# Side-chain changes in a minibinder against a bacterial nucleotidyltransferase domain protein

The target was a bacterial nucleotidyltransferase domain protein, possibly a single domain of it.

Target sequence: MELLPLSIEEQKLEAIAQEYSIRSIALFGSVLRSDFGPKSDIDILIELSPGRHYSYFDLLDIKSRFEEVFNRKVDLIEKESLRNPYRRKAILSTARTIYADHY

The site centred on a target helix bearing Tyr56, Phe57, Leu59 and Leu60, bordered by His53 and Ser55 and by the stretch from Asp75 to Arg87. The binder had 84 residues.

Starting binder: GFVFSLEMFFMREGIEVVFREIREEEGLDDVSDEEIRNLADELLESLTPDDFERIQKYIENGESEELFRFLFRLFLFIVKREGQ

The predicted pose of the binder on its target:
């Protein structure tokens, strides 16, 4: 929360989440570490709604929308696509949630 | 190359031609022909009716370069995702 600059970005994240039924948005990877630099991509983890179909067009649109918000290239990962248990545990244990559709 | 017909798009083979051209342009020698076929199938299975309409409008408007660039981004996105 403190890492996001203003409430306007929160409104933009919420708008994207509501449009695509995204249940949560989290940061992970180098953005949370000291090796994050001005040219680093932002790693974003999203949790999608299980009852909705998402095409590759939808996923690419979501990625592009986040790139506009952060003015950076984004690597988008869906929580549902994490099959490797070690990678899944590493990402989930370190991810920092920046939006969640509570309850 | 540069122009798609609607019939070629509905045929998986047309998508494969575009994906093979992108592979060559990007120098992705490690993406096999079988992977290209699988990616084309996966893309087609993913499409919603709205997605088909978006592609059809590119074709009807003669926007072949825009369609190619769009498929280019999809190809790279799918290839990157499959490497996860």
């Amino acid at each position: 929360m403190e890492l996001l600059p203003l409430s306007i970005e929160e409104q933009k994240l919420e708008a994207i989440a509501q449009e695509y039924s995204i249940r949560s948005i989290a940061l992970f990877g180098s953005v949370l570490r000291s090796d994050f630099g001005p040219k680093s991509d932002i790693d974003i983890l999203i949790e999608l709604s299980p009852g909705r179909h998402y095409s590759y067009f939808d996923l690419l649109d979501i990625k592009s929308r986040f790139e506009e918000v952060f003015n950076r290239k984004v690597d988008l990962i869906e929580k549902e696509s994490l099959r490797n248990p070690y990678r899944r545990k590493a990402i989930l244990s370190t991810a920092r949630t920046i939006y969640a559709d509570h309850y | 190359g540069f122009v798609f017909s609607l019939e070629m798009f509905f045929m998986r083979e047309g998508i494969e031609v575009v994906f093979r051209e992108i592979r060559e342009e990007e120098g992705l020698d490690d993406v096999s022909d079988e992977e290209i076929r699988n990616l084309a199938d996966e893309l087609l299975e993913s499409l919603t009716p709205d997605d088909f309409e978006r592609i059809q409008k590119y074709i009807e408007n003669g926007e072949s370069e825009e369609l190619f660039r769009f498929l280019f981004r999809l190809f790279l996105f799918i290839v990157k995702r499959e490497g996860q």

All structures and binding outcomes came from computational prediction rather than measurement. Each design was made from, and compared with, the baseline, meaning the best design up to that point.

## Ser46 to Asn

Binder Ser46, in helix 2, lay against target Ser55 and Tyr56 and hydrogen-bonded to the latter's backbone, while its own backbone bonded to target His53. With Asn, predicted binding was weaker. No reliable placement emerged; the amide may have suited the backbone bond poorly.

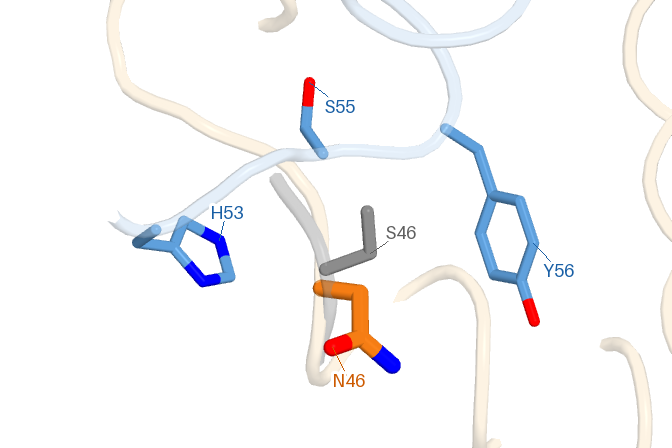
Ser46 (gray) to Asn (orange), overlaid on the baseline pose, with target His53, Ser55 and Tyr56 (blue). In every panel, a dashed line is a polar contact in that particular model; only those that persist from model to model count as bonds in the text.

## Arg81 to Ala

Binder Arg81, in helix 4, packed against and hydrogen-bonded to target Tyr56 and formed a salt bridge with target Glu78. Ala was predicted to impair binding. The pose was uncertain, but a methyl group was probably too short to cover this surface.

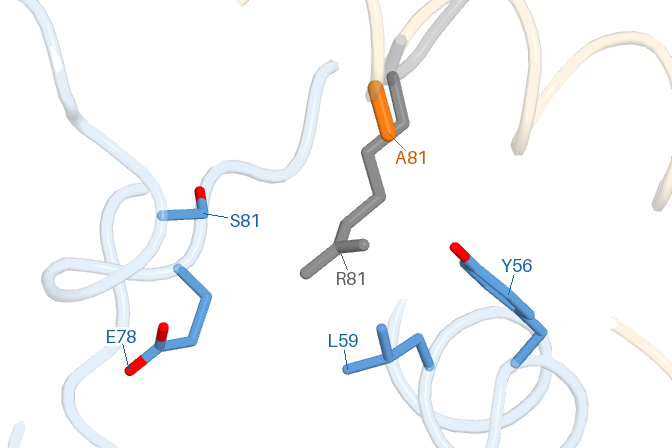
Arg81 to Ala, with target Tyr56, Leu59, Glu78 and Ser81.

## Phe77 to Ser

Binder Phe77, in helix 4, rested on target Tyr56, Leu59, Leu60 and Lys63. Ser made predicted binding much weaker, leaving no dependable pose. A small polar group presumably could not replace a ring covering this largely hydrophobic patch.

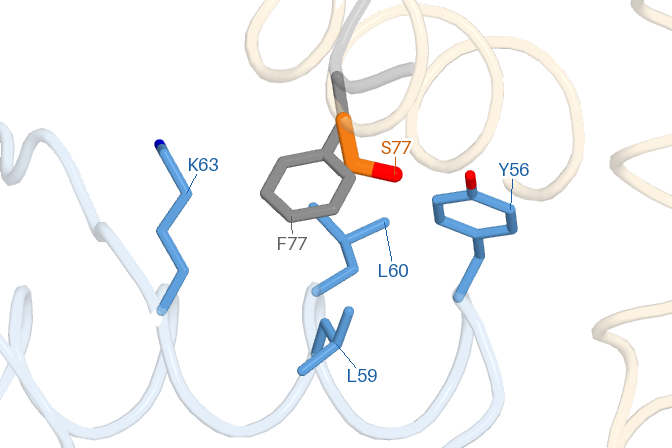
Phe77 to Ser, overlaid on the baseline pose, with target Tyr56, Leu59, Leu60 and Lys63.

## Gln84 to Asn

The binder's terminal Gln84 touched target Ile77 and hydrogen-bonded to target Arg87. Asn was predicted to improve binding and entered the baseline. It kept both contacts, adding packing on target Leu82 and a backbone-to-backbone hydrogen bond with target Asn84. The shorter amide may have let the tail settle closer.

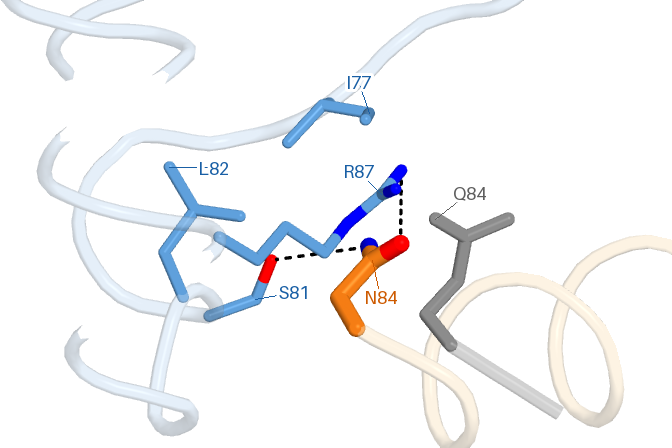
Gln84 to Asn, with target Ile77, Ser81, Leu82 and Arg87.

## Gly83 to Arg

Binder Gly83, ending helix 4, had no persistent target contact. Predicted binding was much stronger with Arg, which was carried forward.

Arg likewise made no lasting contact. Elsewhere, binder Leu43 reached target Phe57 and binder Arg81 reached target Leu59, while binder Asp51 neared target Asp58 and binder Glu42 stopped packing on target Tyr56. Replacing flexible glycine may have steadied the helix.

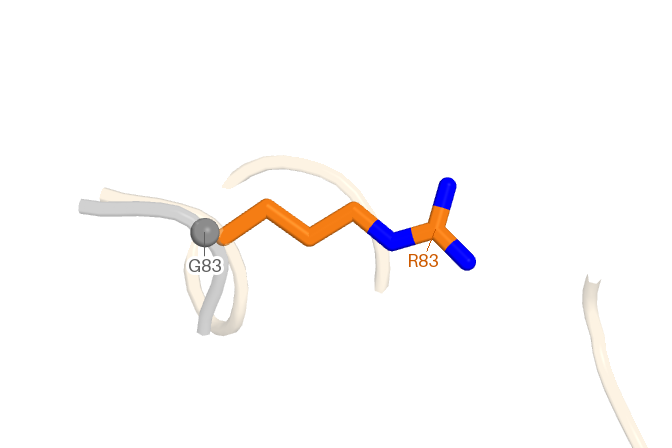
Gly83 to Arg, with no target residue close enough to draw.

## Leu43 to Arg

Binder Leu43, in helix 2, packed against target Tyr56 and Phe57. Arg was predicted to impair binding severely. The complex could not be modelled reliably, perhaps because a charge was costly to bury beside these rings.

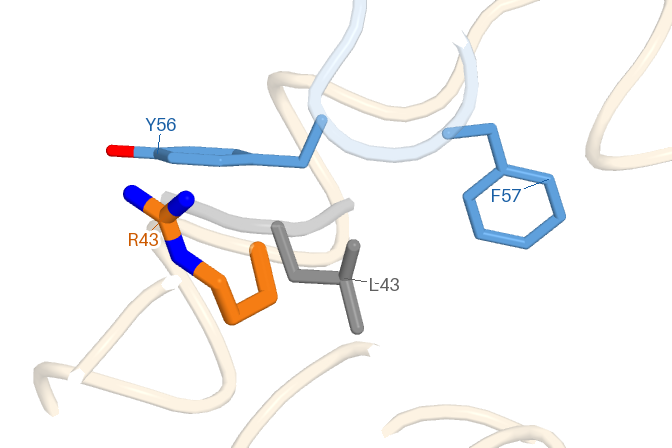
Leu43 to Arg, overlaid on the baseline pose, with target Tyr56 and Phe57.

## Asp51 to Met

Binder Asp51, in helix 3, hydrogen-bonded to target Ser55 and touched target Phe57, close to the like-charged target Asp58. Met gave much weaker predicted binding and an uncertain pose. Losing the carboxylate's hydrogen bond may have outweighed any relief from repulsion.

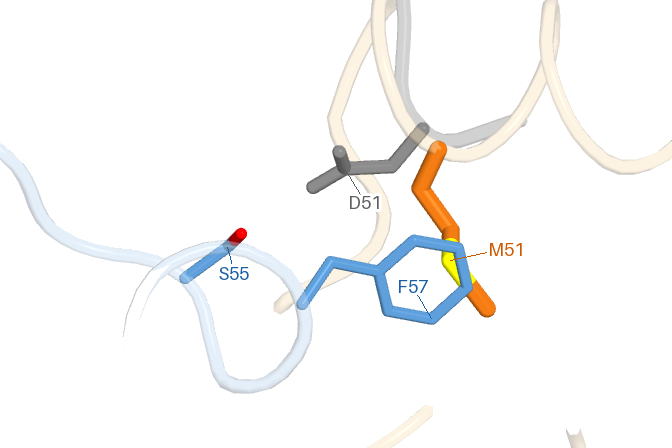
Asp51 to Met, overlaid on the baseline pose, with target Ser55 and Phe57.

## Arg81 to Met

Besides bonding to target Tyr56 and Glu78, binder Arg81 now touched target Leu59 and Ser81, near the positive target Arg83. Met left predicted binding about the same and was not kept.

Met touched only target Ser81. Binder Phe77 gained target Leu76, and binder Glu42 lost its bond to target Tyr56. The salt bridge thus appeared dispensable, perhaps offset by the nearby repulsion.

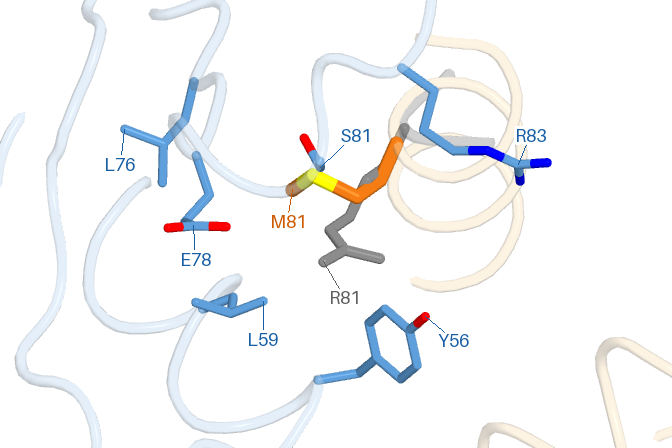
Arg81 to Met, with target Tyr56, Leu59, Leu76, Glu78, Ser81 and Arg83.

## Ser46 to Tyr

Binder Ser46 sat against target Ser55 and the backbone of target Tyr56. Predicted binding was far weaker with Tyr. No credible pose was found, and the ring was probably too bulky for so close an approach.

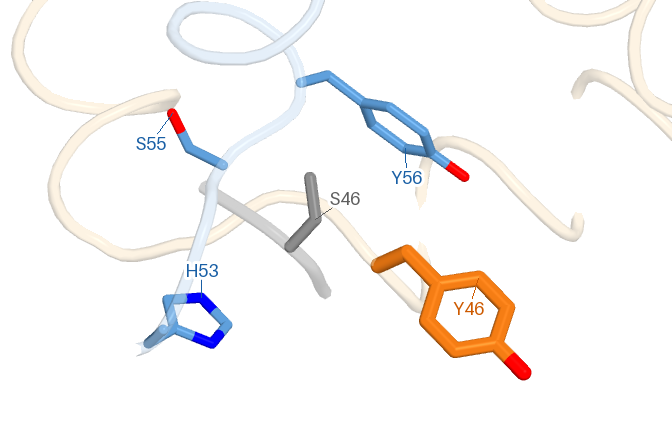
Ser46 to Tyr, with target His53, Ser55 and Tyr56.

## Ser46 to Asp

Binder Ser46 hydrogen-bonded to target His53 and the backbone of target Tyr56. With Asp, predicted binding was essentially unchanged, and the baseline stood.

Asp kept the Tyr56 bond but lost the His53 one. Binder Leu43 left both target rings, and binder Arg81 left target Leu59. A carboxylate may accept a backbone hydrogen bond better than the similarly sized Asn.

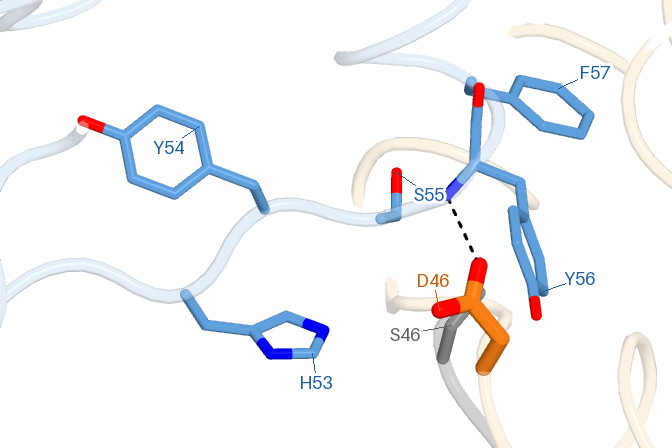
Ser46 to Asp, with target His53, Tyr54, Ser55, Tyr56 and Phe57.

## Glu42 to Phe

Binder Glu42, in helix 2, hydrogen-bonded to target Tyr56. Phe was predicted to impair binding greatly. The pose became unreliable, possibly because a bulky nonpolar ring crowded the tyrosine's hydroxyl.

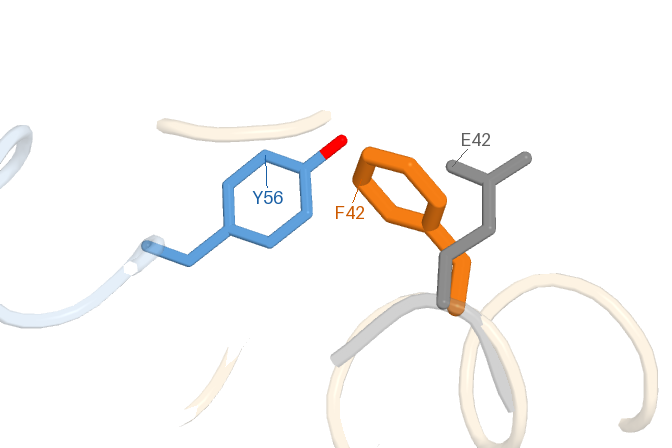
Glu42 to Phe, overlaid on the baseline pose, with target Tyr56.

## Asp51 to Glu

Binder Asp51 bonded to target Ser55, beside target Phe57 and Asp58. Lengthening it to Glu made predicted binding much weaker.

Glu kept those contacts, but three others disappeared: binder Leu43 with target Phe57, binder Ser46 with the target Tyr56 backbone, and binder Arg54's salt bridge with target Asp61. The extra methylene may have nudged the binder out of position.

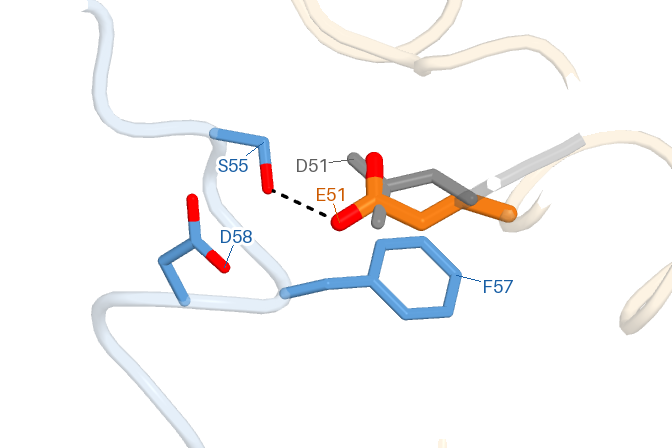
Asp51 to Glu, with target Ser55, Phe57 and Asp58.

## Arg73 to Gln

Binder Arg73, in helix 4, lay on target Leu60 and hydrogen-bonded to target Ser64. Gln made little difference to predicted binding and was not adopted. It still touched Leu60, although binder Phe77 no longer did. The lost Ser64 bond apparently contributed little.

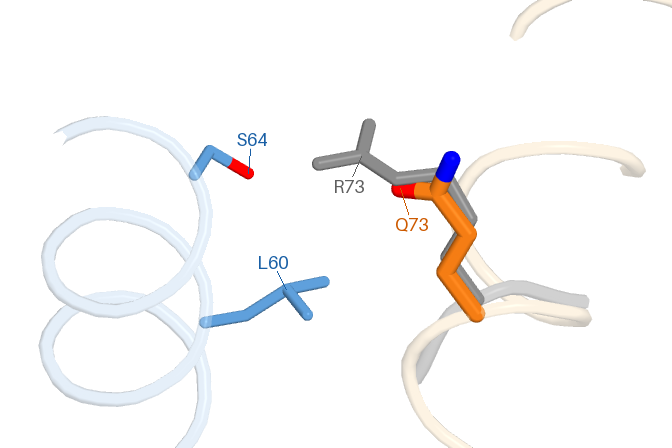
Arg73 to Gln, with target Leu60 and Ser64.

## Asp51 to Asn

Binder Asp51 held target Ser55 by a hydrogen bond and touched target Phe57. Its neutral counterpart, Asn, was predicted to impair binding sharply, and no trustworthy pose resulted. Together with Met and Glu, this suggested that both aspartate's charge and its short reach mattered.

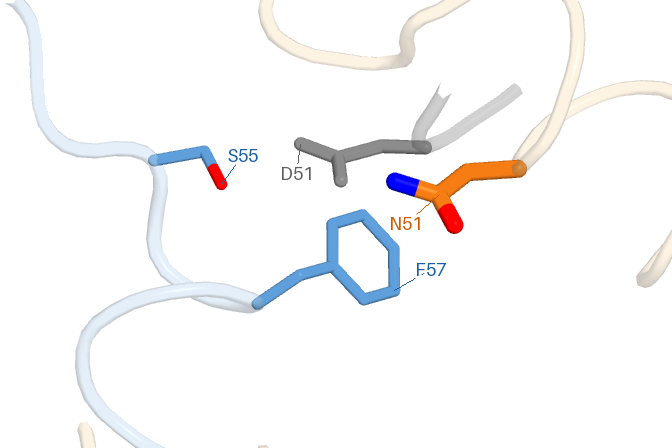
Asp51 to Asn, with target Ser55 and Phe57.

## Glu42 to Asp

Binder Glu42 reached target Tyr56 through a hydrogen bond. Predicted binding was similar with Asp, so Glu stayed. Asp only grazed the tyrosine, suggesting that the bond was expendable and that Phe had suffered from its bulk or hydrophobicity.

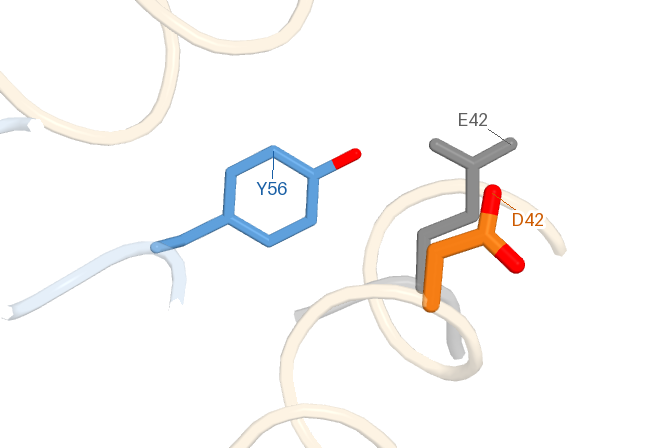
Glu42 to Asp, with target Tyr56.

## Thr48 to Asn

Binder Thr48, in the loop before helix 3, only brushed target His53 and Ser55. Asn gave weaker predicted binding. It made faint contact with target Ser55 and Asp58, which did not explain the result; Thr may have capped the helix better.

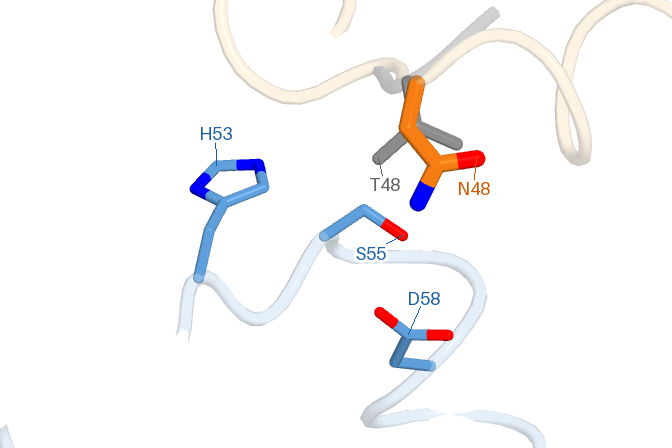
Thr48 to Asn, with target His53, Ser55 and Asp58.

## Arg81 to Glu

Binder Arg81 bonded to target Tyr56 and paired with target Glu78. Reversing its charge with Glu was predicted to impair binding heavily.

Glu instead hydrogen-bonded to target Ser81 and, through backbone, target Arg83. Binder Phe77 lost target Leu60, and binder Glu82 lost a bond to target Tyr56. Repulsion from target Glu78 was a plausible cause.

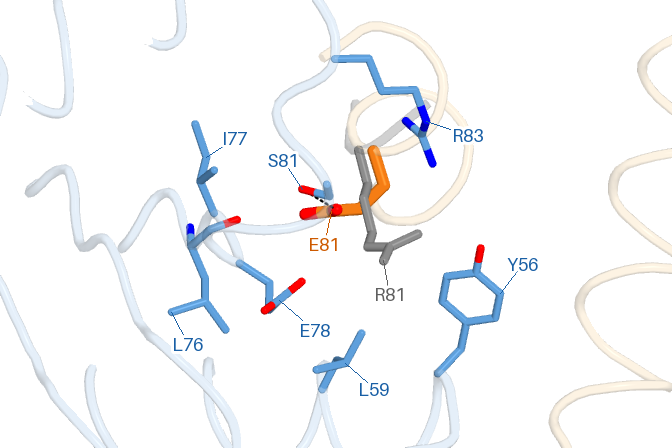
Arg81 to Glu, with target Tyr56, Leu59, Leu76, Ile77, Glu78, Ser81 and Arg83.

## Ile78 to Val

Binder Ile78, in helix 4, packed against target Tyr56. Predicted binding was weaker with Val. The contact persisted, but with one carbon fewer the fit was probably looser.

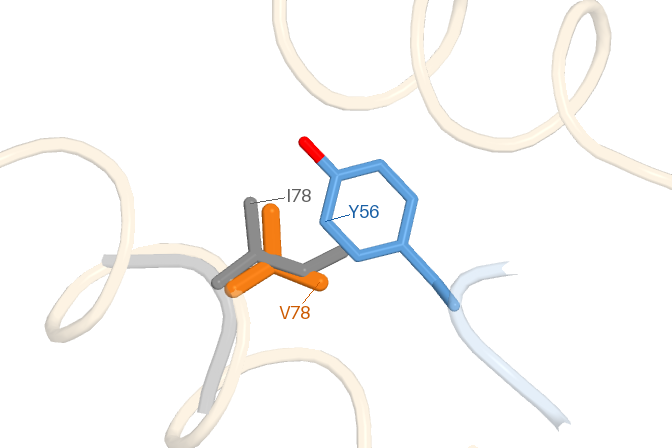
Ile78 to Val, with target Tyr56.

## Arg81 to His

Binder Arg81 spanned target Tyr56, Leu59, Glu78 and Ser81, close to target Arg83. With His, predicted binding was stronger, and this design became the baseline.

His kept the Tyr56 hydrogen bond and the packing on Tyr56, Leu59 and Ser81, shedding both the salt bridge and the like-charge pairing. Binder Glu42 and Leu43 lost their contacts with target Tyr56. A compact, mostly neutral ring probably suited a spot flanked by opposite charges.

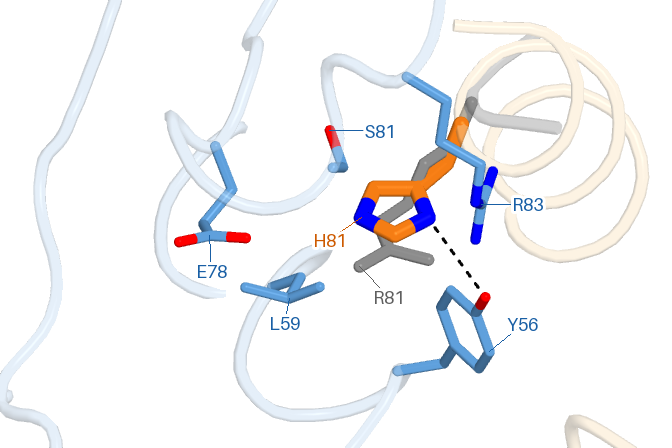
Arg81 to His, with target Tyr56, Leu59, Glu78, Ser81 and Arg83.

## The final design and the target's preferences

The best design combined Gln84 to Asn, Gly83 to Arg and Arg81 to His. Its predicted binding was far stronger than at the start, with a confidently modelled interface.

Final binder: GFVFSLEMFFMREGIEVVFREIREEEGLDDVSDEEIRNLADELLESLTPDDFERIQKYIENGESEELFRFLFRLFLFIVKHERN

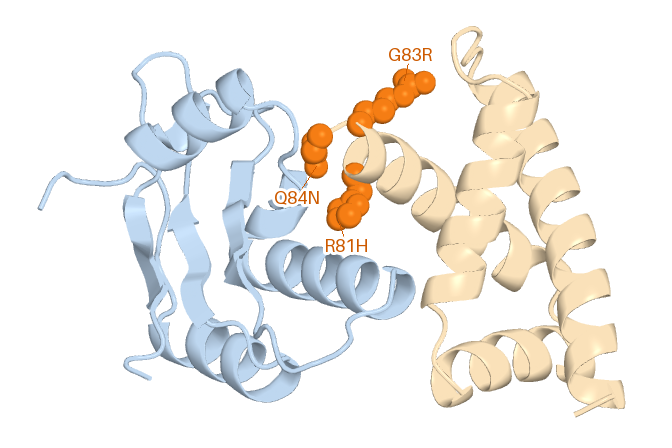
The final complex, with the target pale blue, the binder pale orange and the changed side chains as orange spheres.

The predictions favored hydrophobic cover over target Tyr56, Phe57, Leu59 and Leu60. Binder Leu43, Phe77 and Ile78 supplied it alongside Leu47, Ile55, Phe70 and Leu74, which were not varied. Around target Ser55, they favored short hydrogen-bonding side chains: Ser or Asp at binder position 46, and Asp alone among those tried at 51. At the binder's C-terminal end, they preferred His at 81, Arg over Gly at 83 and Asn at 84. The hydrogen bonds from binder Glu42 and Arg73 seemed optional.

The predictions argued against charge at binder position 43, smaller side chains at 77 or 78, aromatic bulk at 42 or 46, Asn at 46 or 48, and Ala or an acid at 81.